The target is a YtzH-like protein from Virgibacillus, possibly a single domain of it. The site spans two helical stretches and the loop between them, mixing exposed hydrophobic side chains with glutamates. The binder is a nanobody, numbered sequentially rather than by an antibody scheme.

Target: MLTVNDQLTVLHDILTEQSEECCGDINEYKQIKRIIQTLMANESITDEELLSLLPEIYNYGIQGEQAQNLEEHVTTNKGNIETWTSHIIQSNLE

Starting nanobody: DVQLQESGGGLVQAGGSLRLSCAASGSISSFSLMGWWRQAPGKEREFVARIFPFGITALADSVKGRFTISIDSAENTLALQMNRLKPEDTAVYYCFAYSGRSYWGQGTQVTVSS

Computed backbone of the complex, before any changes:
Amino acid sequence: MLTVNDQLTVLHDILTEQSEECCGDINEYKQIKRIIQTLMANESITDEELLSLLPEIYNYGIQGEQAQNLEEHVTTNKGNIETWTSHIIQSNLE
Amino acid sequence: DVQLQESGGGLVQAGGSLRLSCAASGSISSFSLMGWWRQAPGKEREFVARIFPFGITALADSVKGRFTISIDSAENTLALQMNRLKPEDTAVYYCFAYSGRSYWGQGTQVTVSS
């Protein structure tokens, strides 16, 4: 079982790689969804701002799994990804 | 300006049940996160339960299996069903919602006598 910090690190790395290298794949989006579901259910997380981003990232994963153009999906979400990864770093360094 | 108002608190015997409700002045579907926190006298406010869009929930370990959180879209309310109550559950219970910022209710007292 991965710790919360491990899960946030994996999530951050996936999102950052997608933004920097362009193009996710279906397995990455499935992993994003699984990580988010685990974080949502983890009662030890009480950072309200971080928690409020989880539904947004979950939707990104759902849409990525169903996207016909994977490059466009990442490109249209670059601003969102930057916001999400910035908050993840803040939470993890604390 | 979102307003949250709790109801359903009161005095109950140990082993009993209560159902808390939280009415929101705006559409409940607009929140990214809703939940319940509680605070006993002289203690820090502690997490009880939360619910996300898509129905994913989390409950504090101390209440798992006894409490259930839900949303009633038709009544535009958040609910906390509390079963098998213990004296340790005695606290002021606060409704919580997040949409760009945190919103809190005024609280409702729950007292569980042994």

All structures and effects on binding are computed, and none has been tested experimentally. Each variant edits the template, the best design so far.

## Phe52Tyr/Ile56Thr/Leu59Val

In CDR2, Phe52 lies against target Met40, Leu51, Leu54 and Pro55, Ile56 against target Gln37 and Met40, and Leu59 grazes target Glu43. Predicted affinity for this variant is similar, so the template stays.

Tyr52 retains target Met40 and Pro55 and hydrogen-bonds to the Leu51 backbone, but loses Leu54. Thr56 shifts to target Ala41, and Val59 remains marginal. The polar gain may offset lost packing.

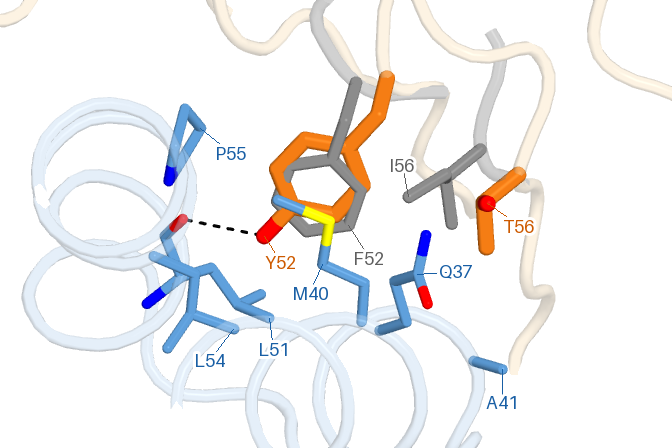
Phe52Tyr and Ile56Thr near target Met40, Ala41, Leu51 and Pro55, with old side chains gray, new ones orange and target residues blue. Throughout, dashed lines are the polar contacts of just the one model drawn; the description keeps to bonds found in a majority of the models.

## Phe54Tyr/Ile56Leu/Ser102Asp

Phe54 rests on target Tyr58, Ile56 covers target Gln37 and Met40, and Ser102 in CDR3 hydrogen-bonds to target Glu48. Modeled affinity is far lower than the template's.

No reliable pose emerges. Aspartate could repel target Glu48, though the other edits may contribute.

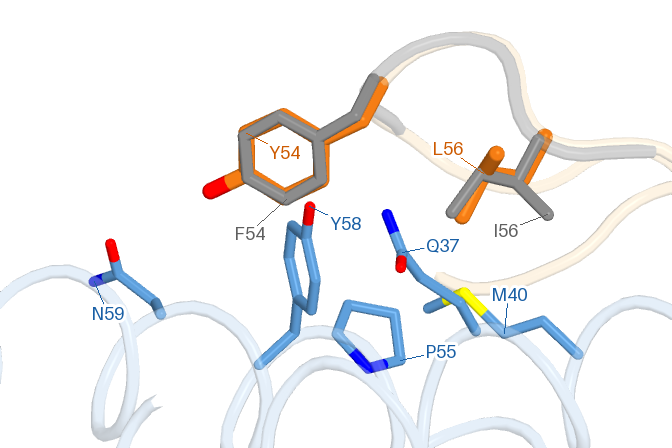
Phe54Tyr and Ile56Leu near target Gln37, Met40 and Tyr58.

## Arg50Ile/Phe52His/Tyr98Pro

Arg50 hydrogen-bonds to the target backbone at Met40, Asn42 and Ile45 and touches Leu51. Phe52 covers the neighboring hydrophobic patch, while Tyr98 meets target Glu48 and Ser52. With these edits, binding is expected to weaken sharply.

The binder's placement becomes uncertain. Isoleucine cannot replace arginine's hydrogen bonds, histidine is more polar than phenylalanine, and proline constrains CDR3; any could be responsible.

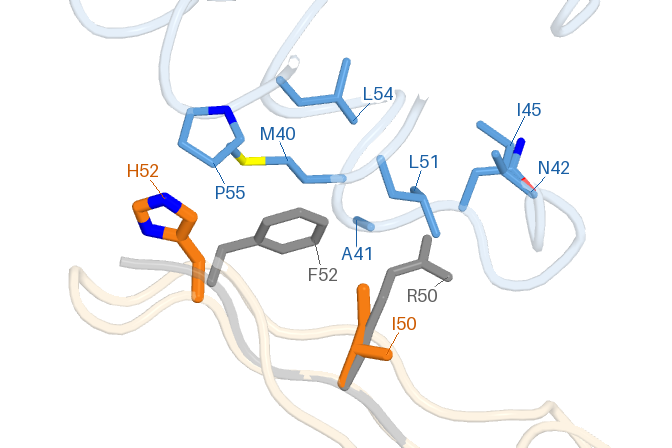
Arg50Ile and Phe52His, overlaid on the template's pose, near target Met40, Asn42, Ile45 and Leu51.

## Ser32Arg

Ser32 in CDR1 sits against target Ser52. The arginine variant is predicted to bind more weakly.

Arg32 keeps that contact and adds a salt bridge to target Glu56, while the backbone of binder Asp61 hydrogen-bonds to target Glu43. These gains do not explain the decline. Perhaps an exposed ion pair fails to repay the cost of ordering and desolvating arginine.

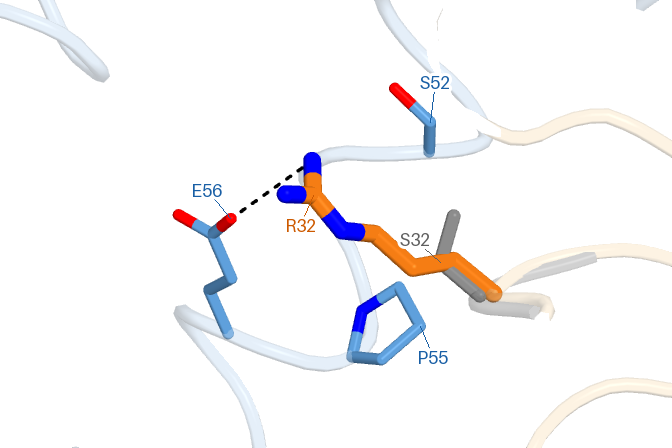
Ser32Arg near target Ser52, Pro55 and Glu56.

## Phe54Arg/Ile56Val/Tyr98His

Phe54 touches target Tyr58, Ile56 target Gln37 and Met40, and Tyr98 target Glu48 and Ser52. The prediction is a large impairment.

The model settles on no dependable arrangement. Adding charge at 54 while shrinking the other side chains plausibly erodes packing in both CDR2 and CDR3.

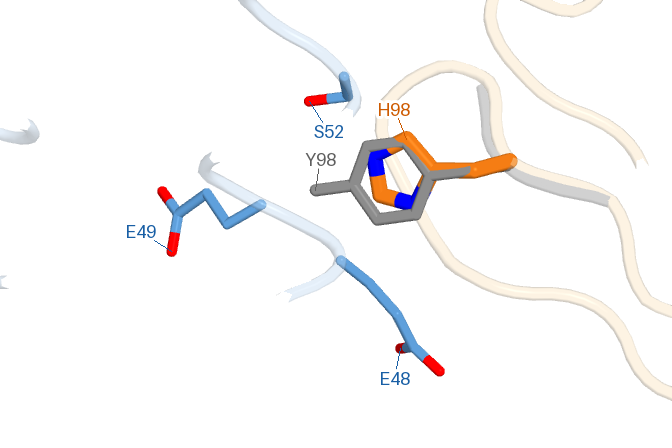
Tyr98His, overlaid on the template's pose, near target Glu48, Glu49 and Ser52.

## Phe52Asn/Phe96Val/Tyr98Trp

Phe52 occupies the target's hydrophobic patch, while Phe96 and Tyr98 both lean on target Glu48. The computed verdict is much worse.

There is no trustworthy complex to inspect. Asparagine and valine give up aromatic surface, and tryptophan may crowd the interface, but their effects cannot be separated.

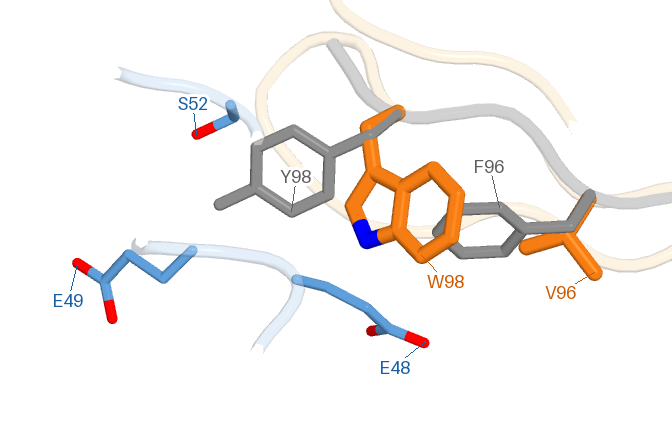
Tyr98Trp and Phe96Val, overlaid on the template's pose, near target Glu48, Glu49 and Ser52.

## Ser29Leu/Phe54Ile

Ser29 has no consistent target contact, and Phe54 rests on target Tyr58. This variant is predicted to enhance affinity and becomes the template.

Ile54 reaches target Met40 as well as Tyr58, while Leu29 stays off the interface. Nearby, binder Ile56 gains target Ala41 and binder Pro53 leaves target Pro55. The branched side chain may fit better than the flat ring, although an indirect effect of Leu29 remains possible.

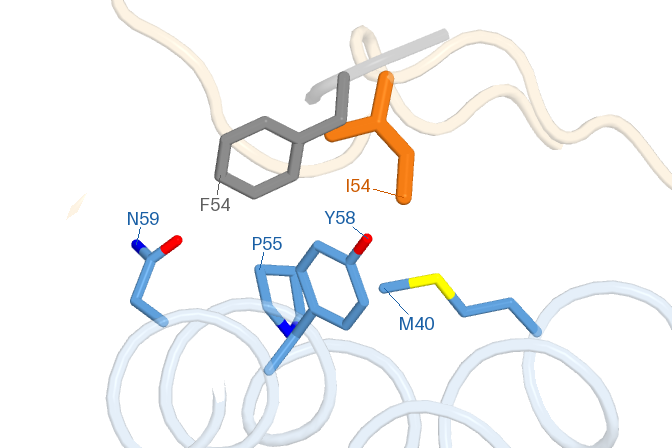
Phe54Ile near target Met40, Pro55 and Tyr58.

## Ala58Thr

Ala58 in CDR2 lies against target Glu43. With threonine, predicted affinity is lower than the template's.

Thr58 adds contact with target Ala41 and a hydrogen bond to the Met40 backbone. However, binder Ser32, Phe47 and Ile56 lose target Pro55, Thr46 and Gln37, respectively. The extra bulk may nudge the binder out of its preferred seating.

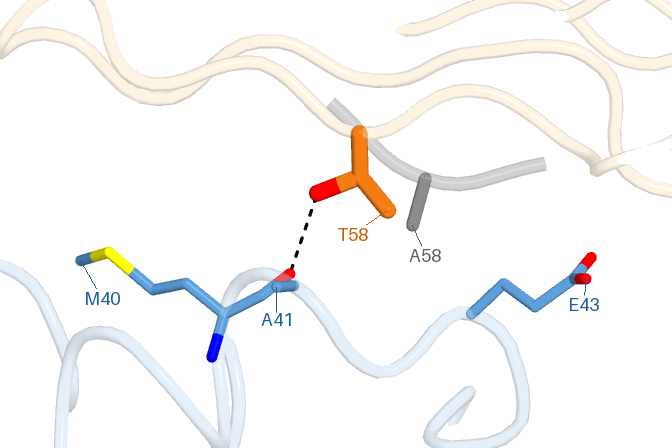
Ala58Thr near target Met40, Ala41 and Glu43.

## Ser32Met/Ala58Ile

Ser32 now touches target Pro55, and Ala58 target Glu43. If both are enlarged, binding is expected to weaken greatly.

No convincing pose results. Together with the single edits at these positions, this suggests that small residues suit them.

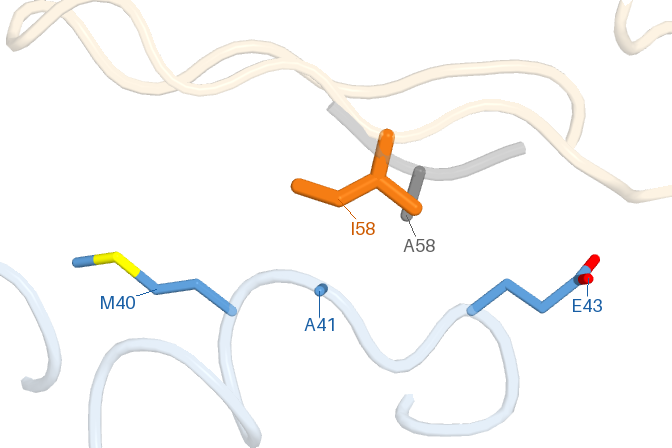
Ala58Ile near target Met40, Ala41 and Glu43.

## Phe52Gln/Phe96Leu

Phe52 contacts target Met40, Leu54 and Pro55, and Phe96 contacts target Glu48. The variant is predicted to bind much more weakly.

Its docking is unresolved. Both rings are gone, and glutamine's amide is probably a poor match for the hydrophobic patch.

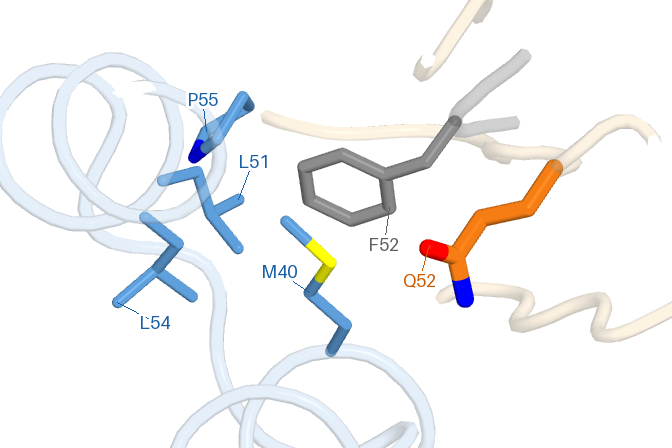
Phe52Gln near target Met40, Leu51, Leu54 and Pro55.

## Ser32Leu/Phe52Lys

Ser32 and Phe52 share target Pro55, with Phe52 also covering target Met40 and Leu54. Modeling points to a severe impairment.

The binder finds no well-defined position. Burying lysine's charge against nonpolar residues would be costly, and leucine adds bulk at 32.

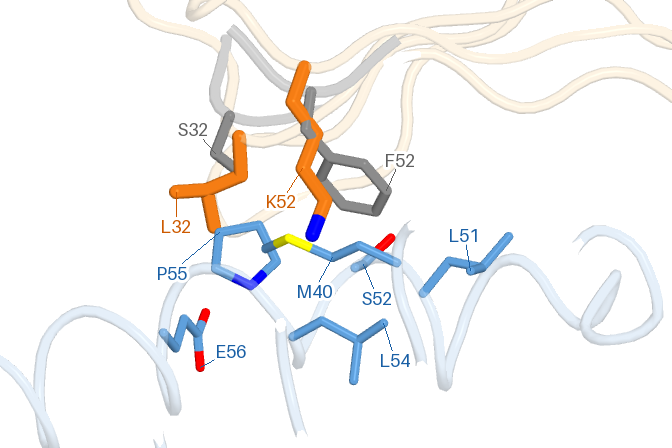
Phe52Lys and Ser32Leu, overlaid on the template's pose, near target Met40, Ser52, Leu54 and Pro55.

## Arg50Trp/Phe52Trp

Arg50 engages the target backbone around the loop, with Phe52 on the adjacent patch. The computed result is far worse.

The pose cannot be assigned with confidence. Two neighboring indoles may not fit, and tryptophan cannot reproduce arginine's fan of hydrogen-bond donors.

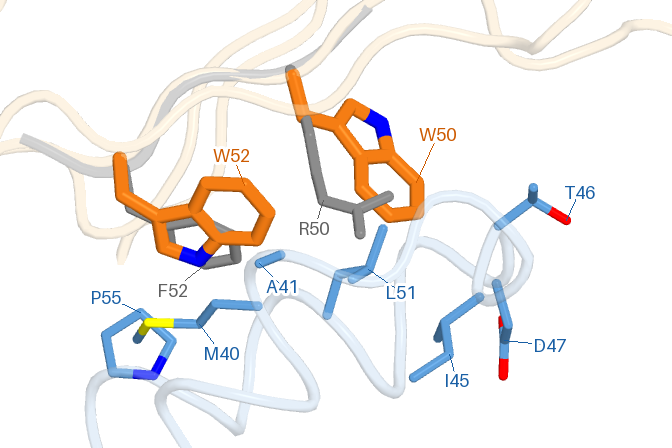
Arg50Trp and Phe52Trp, overlaid on the template's pose, near target Met40, Ile45, Leu51 and Pro55.

## Ile28Val/Phe96Tyr/Ser99Arg

Phe96 lies on target Glu48, while Ile28 and Ser99 make no lasting target contact. Modeled affinity is enhanced, and this variant becomes the template.

Tyr96 only brushes target Glu48, and Val28 and Arg99 stay clear of the target. Binder Tyr98 regains target Glu48, and binder Ser32 returns to target Ser52. These contacts leave the gain largely unexplained, though Arg99 might complement the acidic surface from a distance.

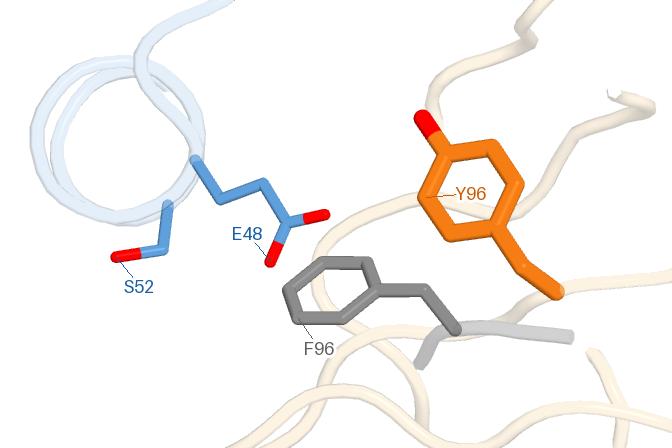
Phe96Tyr near target Glu48 and Ser52.

## Leu33Phe

Leu33 in CDR1 touches target Leu51. Predicted affinity is higher with phenylalanine, which is carried into the template.

Phe33 keeps target Leu51 and extends over Glu48 and Ser52. As the only edit, it earns the credit, probably because its ring covers more of the helix face.

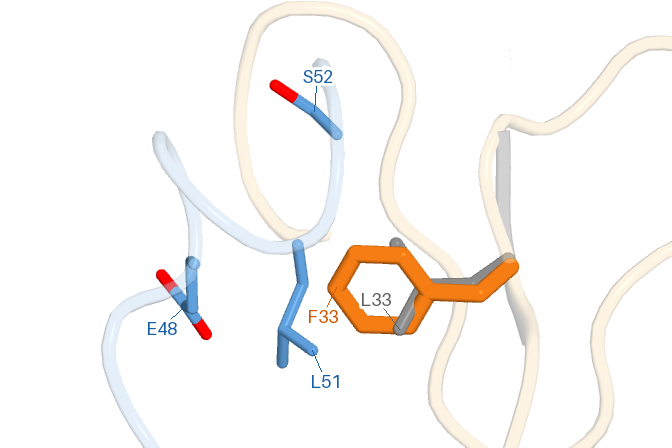
Leu33Phe near target Glu48, Leu51 and Ser52.

## Phe33Gly/Thr57Tyr/Tyr98Ile

Phe33 spans target Glu48, Leu51 and Ser52, Tyr98 shares Glu48 and Ser52, and Thr57 skims target Ala41. With these edits, binding is expected to weaken substantially.

Gly33 loses steady contact, Ile98 trades target Glu48 for Leu51, and Tyr57 remains peripheral. Binder Ser102 gains hydrogen bonding to target Glu48, but binder Tyr96 loses the bond it makes there in the current template. Stripping aromatic cover from this helix is the likely cost.

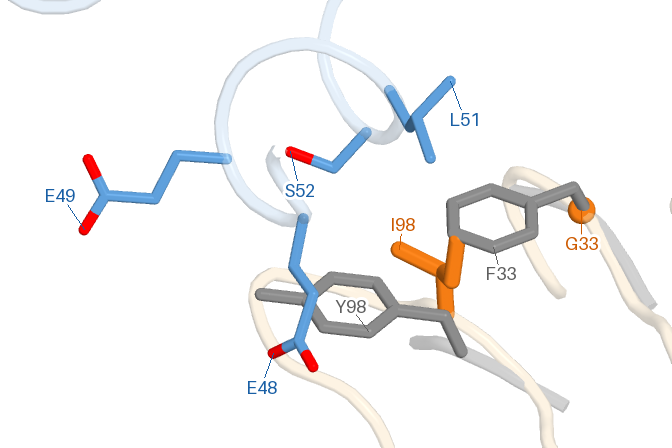
Tyr98Ile and Phe33Gly near target Glu48, Leu51 and Ser52.

## Phe33Ile/Tyr96Phe

Phe33 covers target Glu48, Leu51 and Ser52, while Tyr96 hydrogen-bonds to Glu48. Predicted binding is much weaker than the template's.

Ile33 retains only target Leu51, Phe96 touches target Glu48 without a hydroxyl to offer, and binder Phe52 loses target Leu54. Reduced packing and the missing hydrogen bond may both contribute.

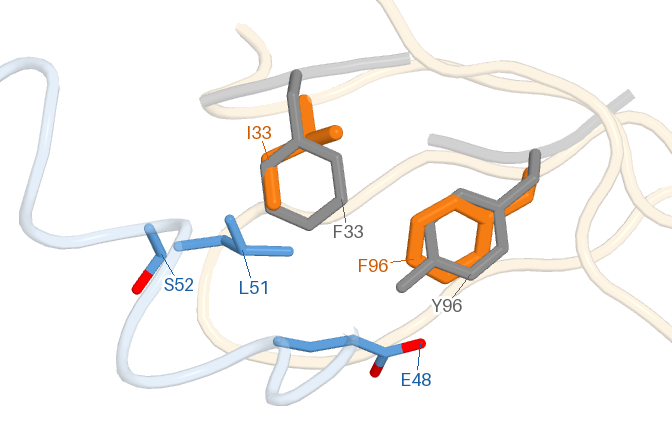
Phe33Ile and Tyr96Phe near target Glu48, Leu51 and Ser52.

## What the target favors

The best design carries Ile28Val/Ser29Leu/Leu33Phe/Phe54Ile/Phe96Tyr/Ser99Arg. It has a confidently modeled interface and is predicted to bind far better than the start.

Final nanobody: DVQLQESGGGLVQAGGSLRLSCAASGSVLSFSFMGWWRQAPGKEREFVARIFPIGITALADSVKGRFTISIDSAENTLALQMNRLKPEDTAVYYCYAYRGRSYWGQGTQVTVSS

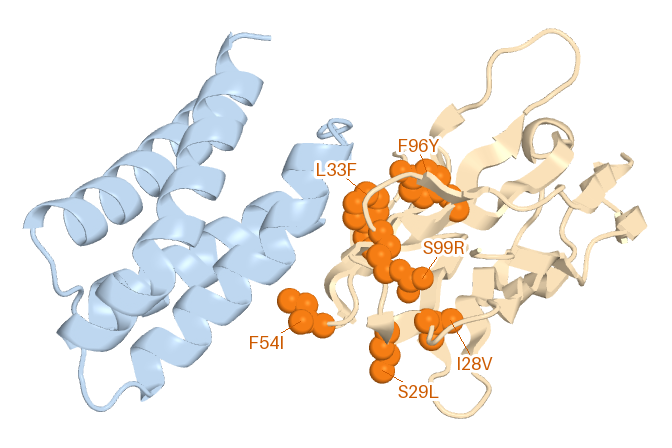
The final complex, with the target pale blue, the binder pale orange and side chains differing from the start as orange spheres.

The predictions favor hydrophobic CDR2 side chains on the target's nonpolar surface: Phe52 over target Met40, Leu51, Leu54 and Pro55, Ile54 against target Met40 and Tyr58, and Ile56 beside target Gln37, Met40 and Ala41. Tyrosine at 52 appears tolerated. Binder Arg50 supplies hydrogen bonds to the target backbone around the loop, although it was never edited alone.

Around target Glu48 and Ser52, the models favor aromatic residues: binder Phe33 and Tyr98 for packing, and Tyr96 for a hydrogen bond to Glu48. At the edge, target Glu43 meets framework Phe47 and pairs with binder Lys64, with the like-charged binder Asp61 nearby.

The predictions argue against enlarging binder Ser32 or Ala58, even to gain a polar contact, and against shrinking Phe33. More tentatively, since these edits came in combinations, they disfavor replacing Arg50 or Tyr98, putting strongly polar or oversized residues at 52, and placing an acid beside target Glu48.